The target was a VOC domain-containing protein from Sphingomonadaceae: MDGSAGAFGPLFQIGYVTRNIQFGLATLDGMGATRIDLLEDYRDTDGNPVMIRALSHLMLGDIEIELIEPRPDWPSVYLDALPDRSDQIALHHLGYRQPDVKAWEEVRERALASGLSIAMEGATPRARFAYLDTCDSVGHFTEIVFREESASV

The starting design was an 81-residue minibinder: MDLLGFFGEDFLIMIVYRGGRVYLQLFRFSSDDDDDDDDVEVEPHEFETSEEEFEKIFEKVADPDFTLDDFEALLRKLRSR

Predicted complex (target, then binder):
Amino acid sequence: MDGSAGAFGPLFQIGYVTRNIQFGLATLDGMGATRIDLLEDYRDTDGNPVMIRALSHLMLGDIEIELIEPRPDWPSVYLDALPDRSDQIALHHLGYRQPDVKAWEEVRERALASGLSIAMEGATPRARFAYLDTCDSVGHFTEIVFREESASV
Amino acid sequence: MDLLGFFGEDFLIMIVYRGGRVYLQLFRFSSDDDDDDDDVEVEPHEFETSEEEFEKIFEKVADPDFTLDDFEALLRKLRSR
């Protein structure tokens, strides 16, 4: 590495995984987090992979918390980090925001060139994200995110 | 996963590539449901694809101007090949 932690941009999110999102919400509430949303019970009648049963975002001070309850019978990047018991939450990723899509692409290319793997990546019309597999070195994924403001045009 | 930037909108389209398949998921958000505020409906789609073809699809879905009409056109194209 070139020794610059700033190469990923500012840390903006901490991601946790749990087998029981209600326990995770109660735990984070007890730590002073304020819940922004809760989305759960995704309906999938076709049997296709839907990797997340429930998802919540919270604010803890200036840091966003992403709390994920993955489906246990669906392959995903979230499963290996799951704690053994349903009364636990576990760290899954630290998320870093890039200022624009070009910066995001440059960080992604540099990560691949350095030998990191992308375990999962995705996009929406206004965002791109990738989970870089840093688990062997730091014990969790590193997520790089570009997110455009939704209020323009 | 960065869904937070899209709360306040009616939908989100997500694309994931794994194991030679592309997964295209349309998330629809509803605030007028029963007691379970913020219900999400997922419309899943999957296709076998090459890595090269996935990269082309990824660039389309990541375009800030990508619309639901573009998504339906993409699905028709993928179904017809």
């Amino acid at each position: 590495m070139d020794g610059s932690a700033g190469a990923f941009g500012p840390l903006f999110q901490i991601g946790y995984v749990t087998r029981n999102i209600q326990f995770g919400l109660a735990t984070l509430d007890g730590m002073g987090a304020t819940r922004i949303d809760l989305l759960e019970d995704y309906r999938d009648t076709d049997g296709n992979p839907v990797m997340i049963r429930a998802l919540s975002h919270l604010m803890l001070g200036d840091i966003e918390i992403e709390l994920i309850e993955p489906r246990p019978d669906w392959p995903s990047v979230y499963l290996d980090a799951l704690p053994d018991r349903s009364d636990q939450i576990a760290l899954h990723h630290l998320g870093y925001r890039q200022p624009d899509v070009k910066a995001w692409e440059e960080v992604r290319e540099r990560a691949l060139a350095s030998g990191l793997s992308i375990a999962m990546e995705g996009a929406t019309p206004r965002a791109r994200f990738a989970y870089l597999d840093t688990c062997d070195s730091v014990g969790h994924f590193t997520e790089i995110v570009f997110r455009e403001e939704s209020a323009s045009v | 996963m960065d869904l937070l930037g899209f709360f306040g909108e009616d939908f989100l389209i997500m694309i994931v590539y794994r194991g030679g398949r592309v997964y295209l998921q349309l998330f629809r958000f509803s605030s007028d449901d029963d007691d379970d505020d913020d219900d999400v409906e997922v419309e899943p789609h999957e296709f076998e694809t090459s890595e090269e073809e996935f990269e082309k699809i990824f660039e389309k879905v990541a375009d800030p101007d990508f619309t639901l009409d573009d998504f339906e056109a993409l699905l028709r194209k993928l179904r017809s090949r």

The site consisted mostly of strands and loops. The binder's N-terminal loop lay among the target's I52, H57, F129 and Y131, and its first strand ran beside target residues M120 to R126. Its third strand met the target loop around Y42, and its helix reached the target's W104 and R128.

All structures and binding effects here were computed from modelled interfaces, not measured. Each mutant was built on the best design so far, called the working design.

## I13N and V42M

In silico, I13N with V42M lowered affinity for the target. The binder's I13 had only brushed target residues A123 to P125, while its V42 had packed against the target's Y42 and V50. A polar residue or a longer side chain may have fitted poorly, but the mutant had no reliable pose to show which.

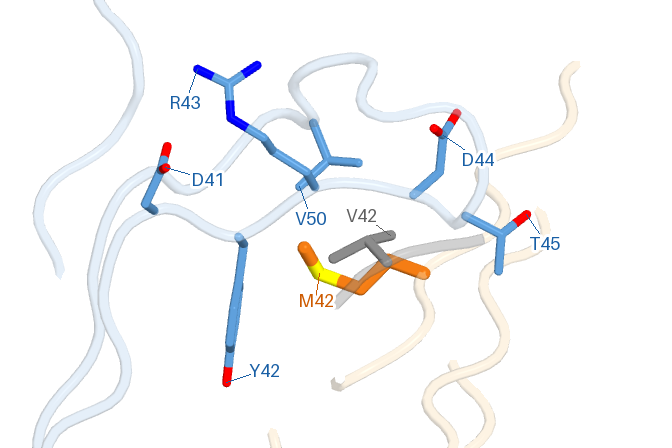
V42M beside target Y42, R43 and V50, with the old side chain gray, the new one orange and target residues blue. In every panel, a dashed line is a polar contact in that particular model; only those that persist from model to model count as bonds in the text.

## G5A and E41A

Given G5A and E41A, the mutant was expected to fall short of the working design. The original residues had only grazed the target's R147 and R43, respectively. Alanine restricts a loop more than glycine does, but the new binding position was uncertain, and such faint contacts did not explain the loss.

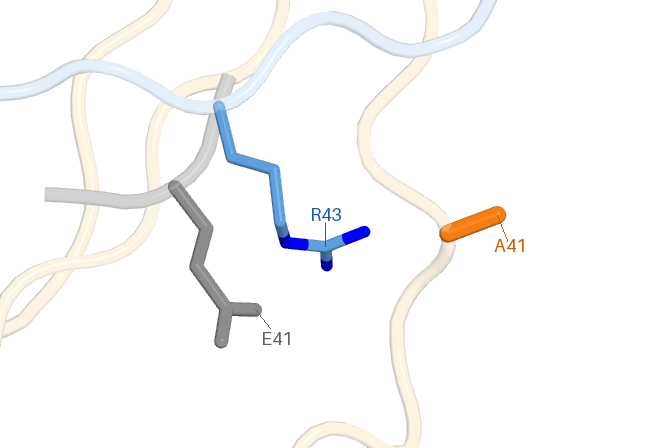
E41A near target R43, with the mutant overlaid on the earlier pose.

## M14L and F27P

With M14L and F27P, predicted binding was disfavoured, and no convincing pose emerged. The binder's M14 had rested on the target's F129, and its F27 had lightly touched the target's Y42. Proline lacks a backbone NH and may have disrupted the second strand, so the leucine could not be judged separately.

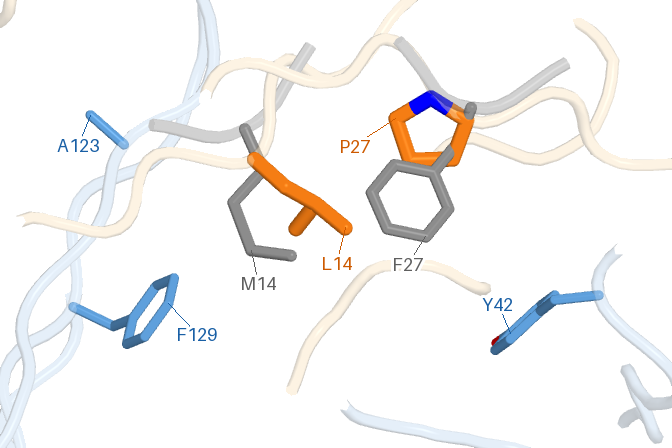
M14L and F27P overlaid on the earlier pose, with target Y42, A123 and F129.

## E46L and F58S

The mutant with E46L and F58S was predicted to engage the target less strongly than the working design. The binder's E46 had no lasting contact, but its F58 had packed against the target's W104, E121, G122, A123 and R128. A small, polar serine probably could not cover that surface, though the new pose was unresolved.

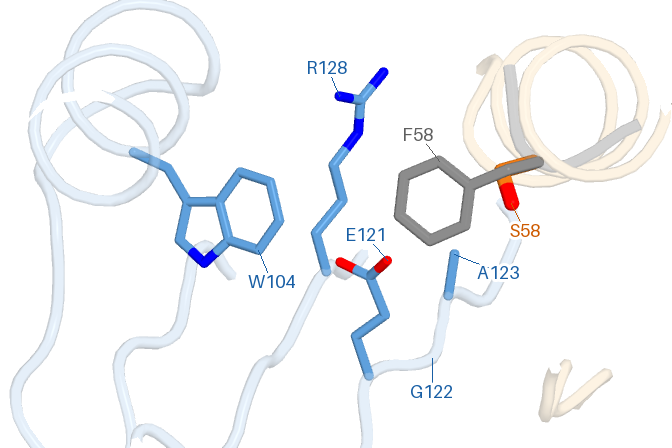
F58S overlaid on the earlier pose, among target W104, E121, G122, A123 and R128.

## V42A and P64I

For V42A with P64I, predicted affinity fell, and the mutant could not be placed reliably. Alanine offered less surface to the target's Y42 and V50 than valine had. The binder's P64 had only skimmed the target's P125 and E148, though its rigid ring may have shaped its own loop.

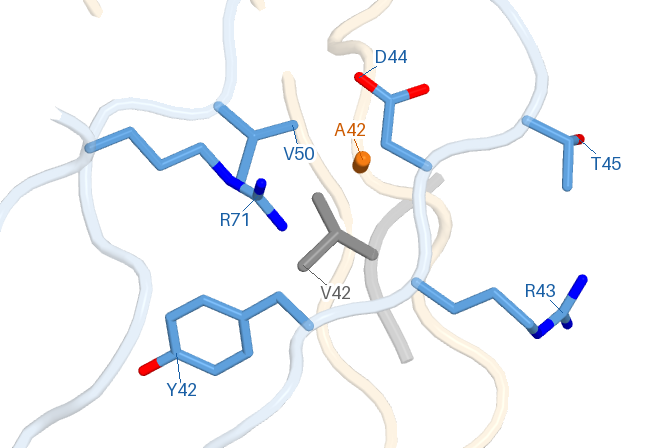
V42A overlaid on the earlier pose, near target Y42 and V50.

## M14V and V61N

Modelling suggested that M14V with V61N would lower affinity, and it gave no trustworthy pose. Valine may have been too short to replace methionine against the target's F129. Asparagine, a poor helix former, also entered the binder's helix where V61 had grazed target residues A123 to P125.

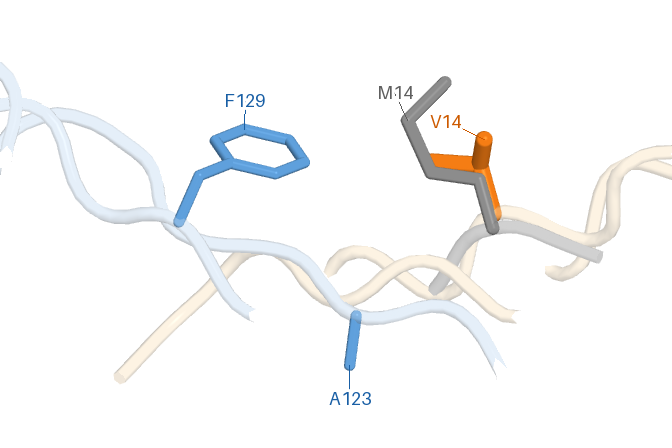
M14V overlaid on the earlier pose, with target A123 and F129.

## Y17F and D63L

Carrying Y17F and D63L, the mutant was expected to trail the working design. Both changes removed polar groups from the fringe of the interface, near the target's E121 and P125, respectively. The old contacts were slight and the new pose doubtful, leaving the cause unclear.

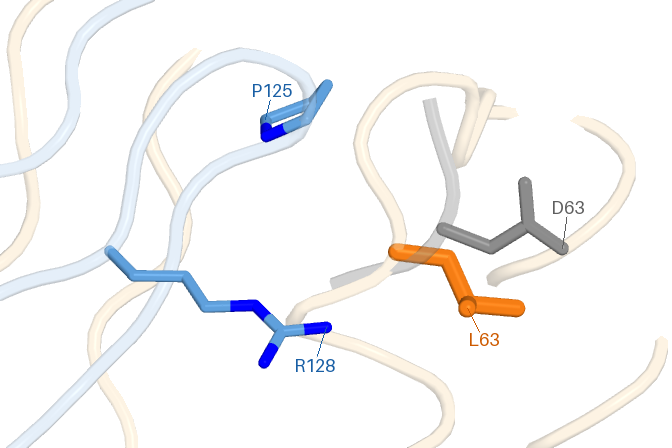
D63L with target P125 and R128.

## M1V and D63E

Under M1V and D63E, predicted binding was essentially unaffected, and the working design stayed as it was. The binder's V1 kept the backbone hydrogen bonds to the target's E66, Y131 and E143 and still packed on F129, but no longer on I52. The binder's E63 made no steady contact, and its L4 left the target's H57. Those backbone bonds may have mattered more than methionine's reach.

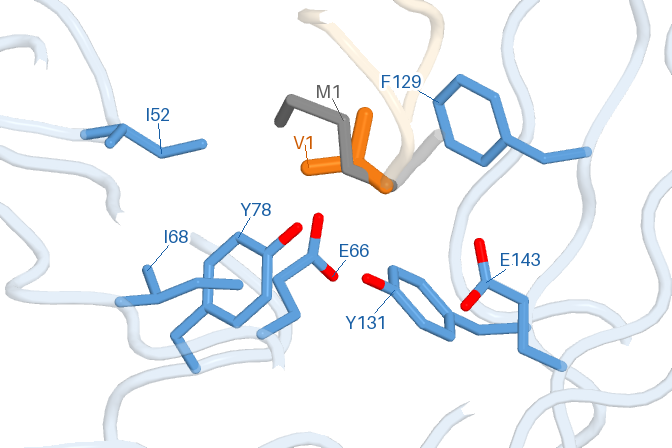
M1V among target I52, E66, F129, Y131 and E143.

## I13A and D37L

The mutant with I13A and D37L was predicted to bind more strongly, and it became the working design. In a shifted pose, the binder's A13 formed a backbone hydrogen bond with the target's A123, which isoleucine had only brushed. A smaller side chain may have let the strands meet there.

The binder's D37 had had no steady partner, whereas L37 packed against the target's own D37. The binder's L12 also gained packing on target A123, while its F6, F7 and V40 lost some. Neither change could take the credit alone.

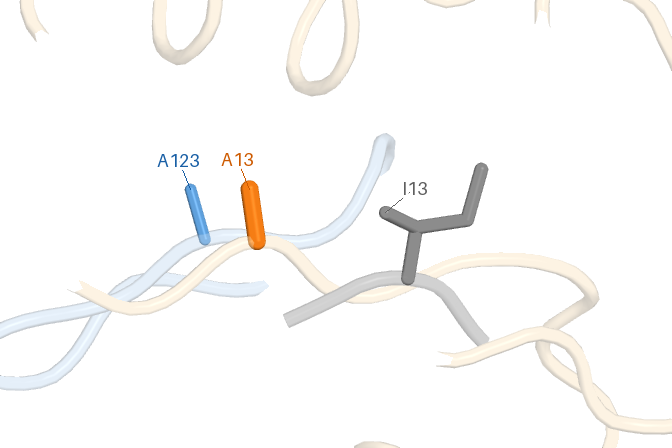
I13A beside target A123, with the old binder overlaid on the new pose.

## I15N and P44S

For I15N with P44S, predicted affinity rose, and both changes were carried forward. The binder's I15 had packed on and backbone-bonded to the target's E121, which N15 merely touched. The binder's P44 had lain against the target's R43 and D44 and bonded to T45, whereas S44 made a backbone hydrogen bond to target N48.

The pose shifted again. The binder's V42 gained a backbone bond and its E41 a salt bridge, both with target R43, and its F27 packed on target Y42. Its first strand lost contacts with target A123 and M120. Removing proline may have freed the third strand to pair better with the target.

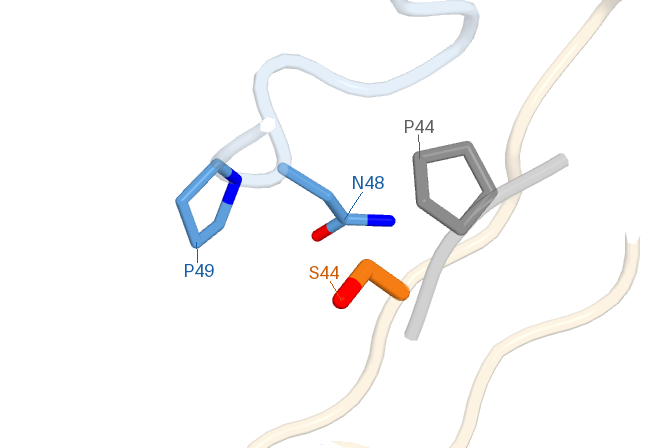
P44S near target N48 and P49, with the old binder overlaid on the new pose.

## L4F and D63M

In the model, L4F with D63M weakened binding. The binder's F4 packed on the target's H57 as leucine had, and its M63 grazed the target's P125 as aspartate had. Its L37 even gained packing on target L38, so the contacts did not account for the decline.

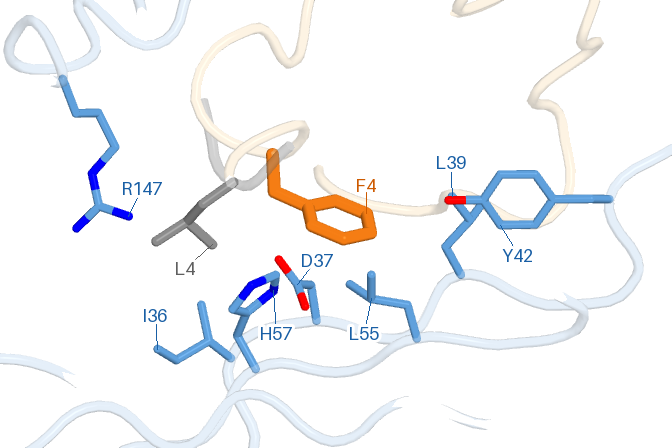
L4F with target I36, L55 and H57.

## R18S and F58G

Given R18S and F58G, the mutant was expected to fall far short of the working design, and its pose was unreliable. The binder's R18 had only brushed the target's A119. Glycine removed the ring that had packed against the target's W104, G122, A123 and R128, and may also have loosened the helix. As with F58S, losing that ring seemed the likelier cause.

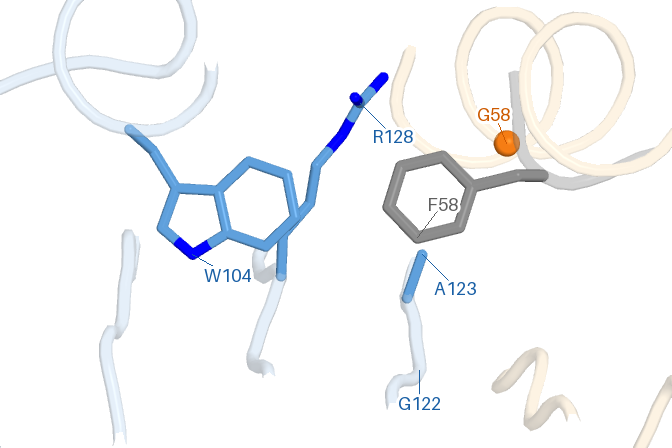
F58G with target W104, G122, A123 and R128.

## F7R and A62V

With F7R and A62V, computed binding was strongly disfavoured. The binder's R7 only grazed the target's D37, as phenylalanine had, and formed no salt bridge. Its V62 packed on the target's R128, which alanine had just touched, while its F58 lost that contact, perhaps crowded out. The binder's F27 and E41 also lost their links to target Y42 and R43.

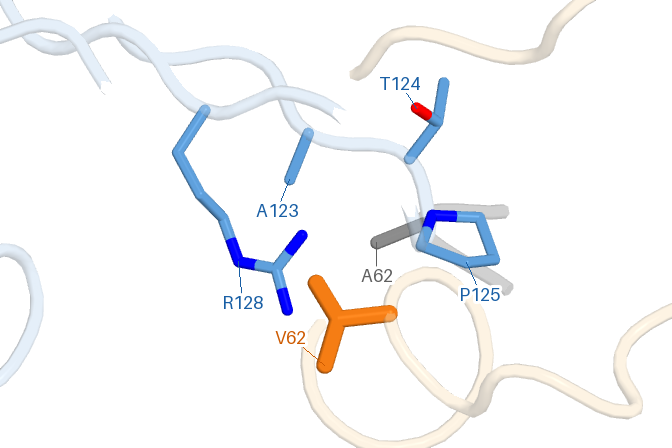
A62V with target A123, T124, P125 and R128.

## L4F and P64M

The L4F and P64M mutant was predicted to bind much less strongly than the working design. The binder's F4 only brushed the target's D37 and H57, and its M64 lost proline's light contacts. Target R128 again switched from the binder's F58 to position 62. A salt bridge from binder E55 to target R108 appeared, but E55 also neared the like-charged target E121, and the bridge from binder E41 to target R43 broke.

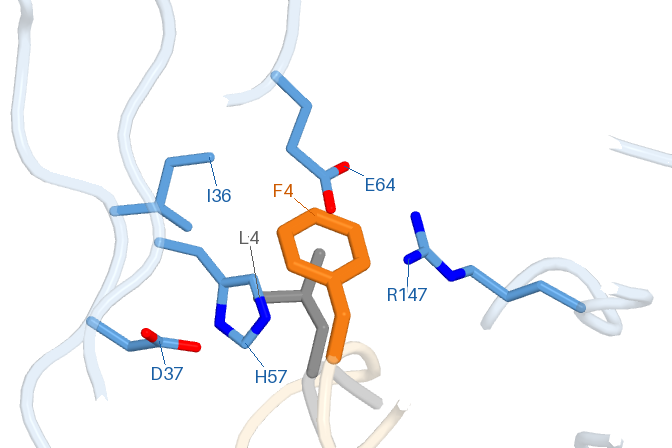
L4F with target I36, D37, H57 and E64.

## L24V and D63N

For L24V with D63N, predicted affinity rose sharply, giving a new working design. Binder position 24 had no steady target contact before or after, and N63 grazed the target's P125 just as aspartate had.

The effect therefore seemed indirect. As the pose shifted, the binder's D10 formed a salt bridge with target R126, its F11 packed on target P125 and its L12 on target F129. Its F27 and E41 let go of target Y42 and R43. Removing the charge at 63 was no sure explanation, since mutants with leucine or methionine there had fared worse.

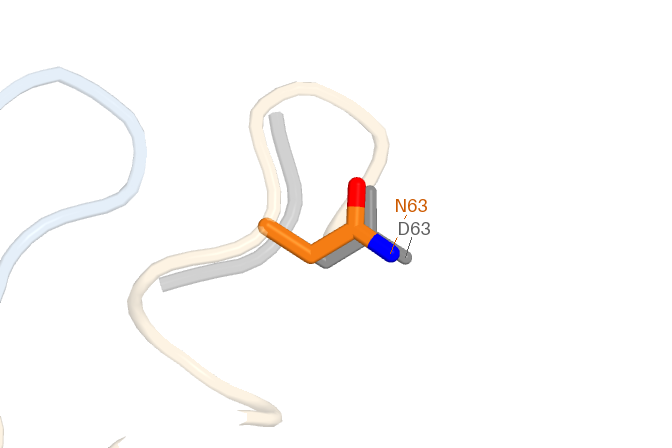
D63N, with no target residue close enough to be drawn.

## L12H and V42E

In silico, L12H with V42E greatly lowered affinity and left no dependable pose. The binder's L12 had packed against the target's T124 and F129. Its V42 had packed on target Y42 and made backbone bonds to R43 and T45. Both replacements were more polar and probably suited those aromatic neighbours poorly.

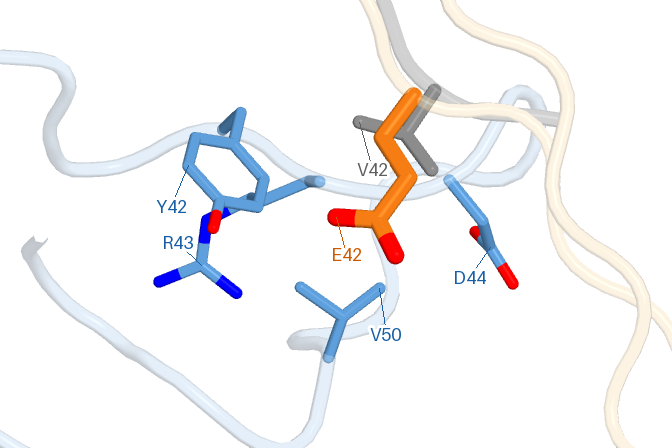
V42E overlaid on the earlier pose, near target Y42, R43, D44 and V50.

## L3V and P64A

Given L3V and P64A, the mutant was expected to bind far more weakly than the working design. Binder position 3 traded a faint contact with target L55 for one with H57. The binder's A64 packed on target P125, but its F11 and F66 lost that residue, and its F58 lost target E121. Proline may have held the loop in a shape that supported this packing.

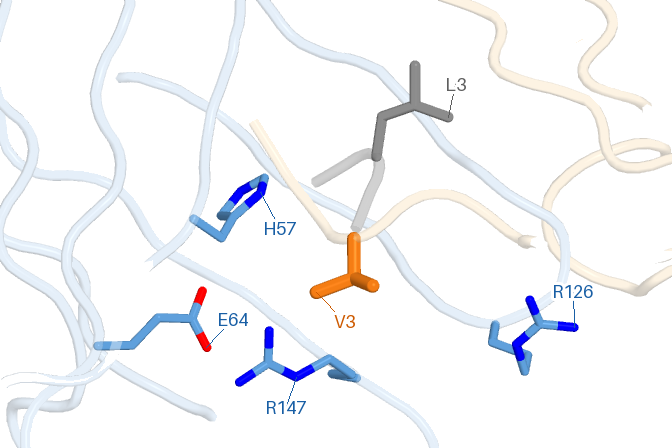
L3V with target H57, E64, R126 and R147.

## M14V and N63Y

Under M14V and N63Y, modelled binding was heavily disfavoured. The binder's M14 had spanned the target's M51 and M120, but the shorter valine reached only M120. Its Y63 found no steady partner. The pose shifted, with the binder's F27 taking up target M51 and its F58 losing target E121. Valine's short reach was a plausible cause, though the tyrosine may have contributed.

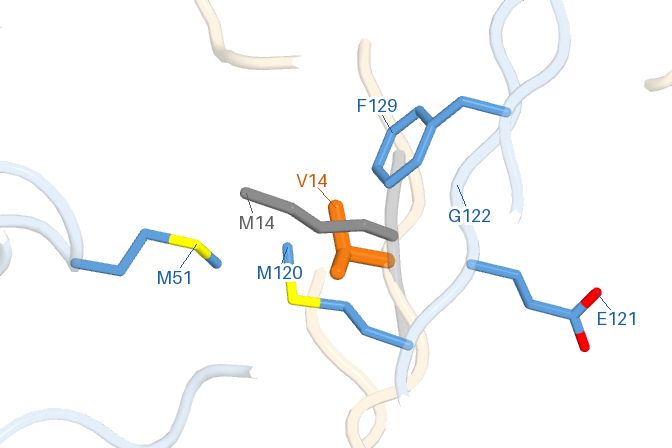
M14V with target M51, M120, E121 and F129.

## What the predictions favor

The best design carried I13A, I15N, L24V, D37L, P44S and D63N. It had a confidently modelled interface and was predicted to bind far better than the start: MDLLGFFGEDFLAMNVYRGGRVYVQLFRFSSDDDDDLDDVEVESHEFETSEEEFEKIFEKVANPDFTLDDFEALLRKLRSR

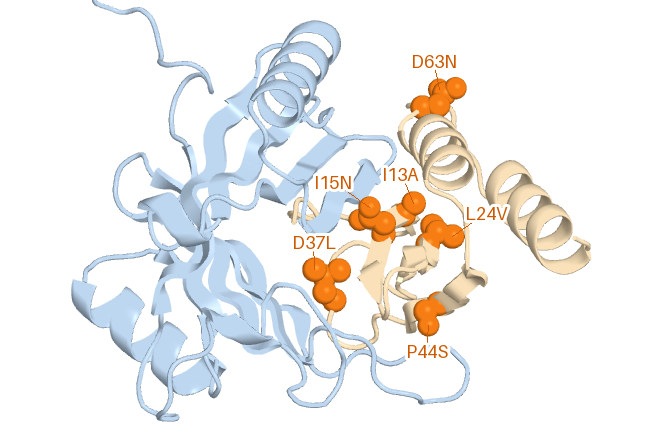
The final complex, with the target pale blue, the binder pale orange and side chains that differ from the start as orange spheres.

The predictions favored backbone hydrogen bonds surrounded by nonpolar packing. Binder residue 1 bonded to the target's E66, Y131 and E143, and tolerated valine. In the final pose, the binder's A13 and N15 paired with target A123 and E121, and its V42 with target R43 and T45. Serine at 44 hydrogen-bonded to target D44.

For packing, the binder did best with an aromatic F58 against target W104 and R128, a long M14 across target M51 and M120, a nonpolar L12 on target T124 and F129, and a compact V42 on target Y42. Acidic side chains at binder positions 2, 10 and 59 met the target's R147, R126 and R128.

The predictions argued against shrinking F58, replacing M14, V42 or P64, enlarging L4, or placing a bulky hydrophobic residue at 63. Because every change came paired with another, these preferences remained inferences.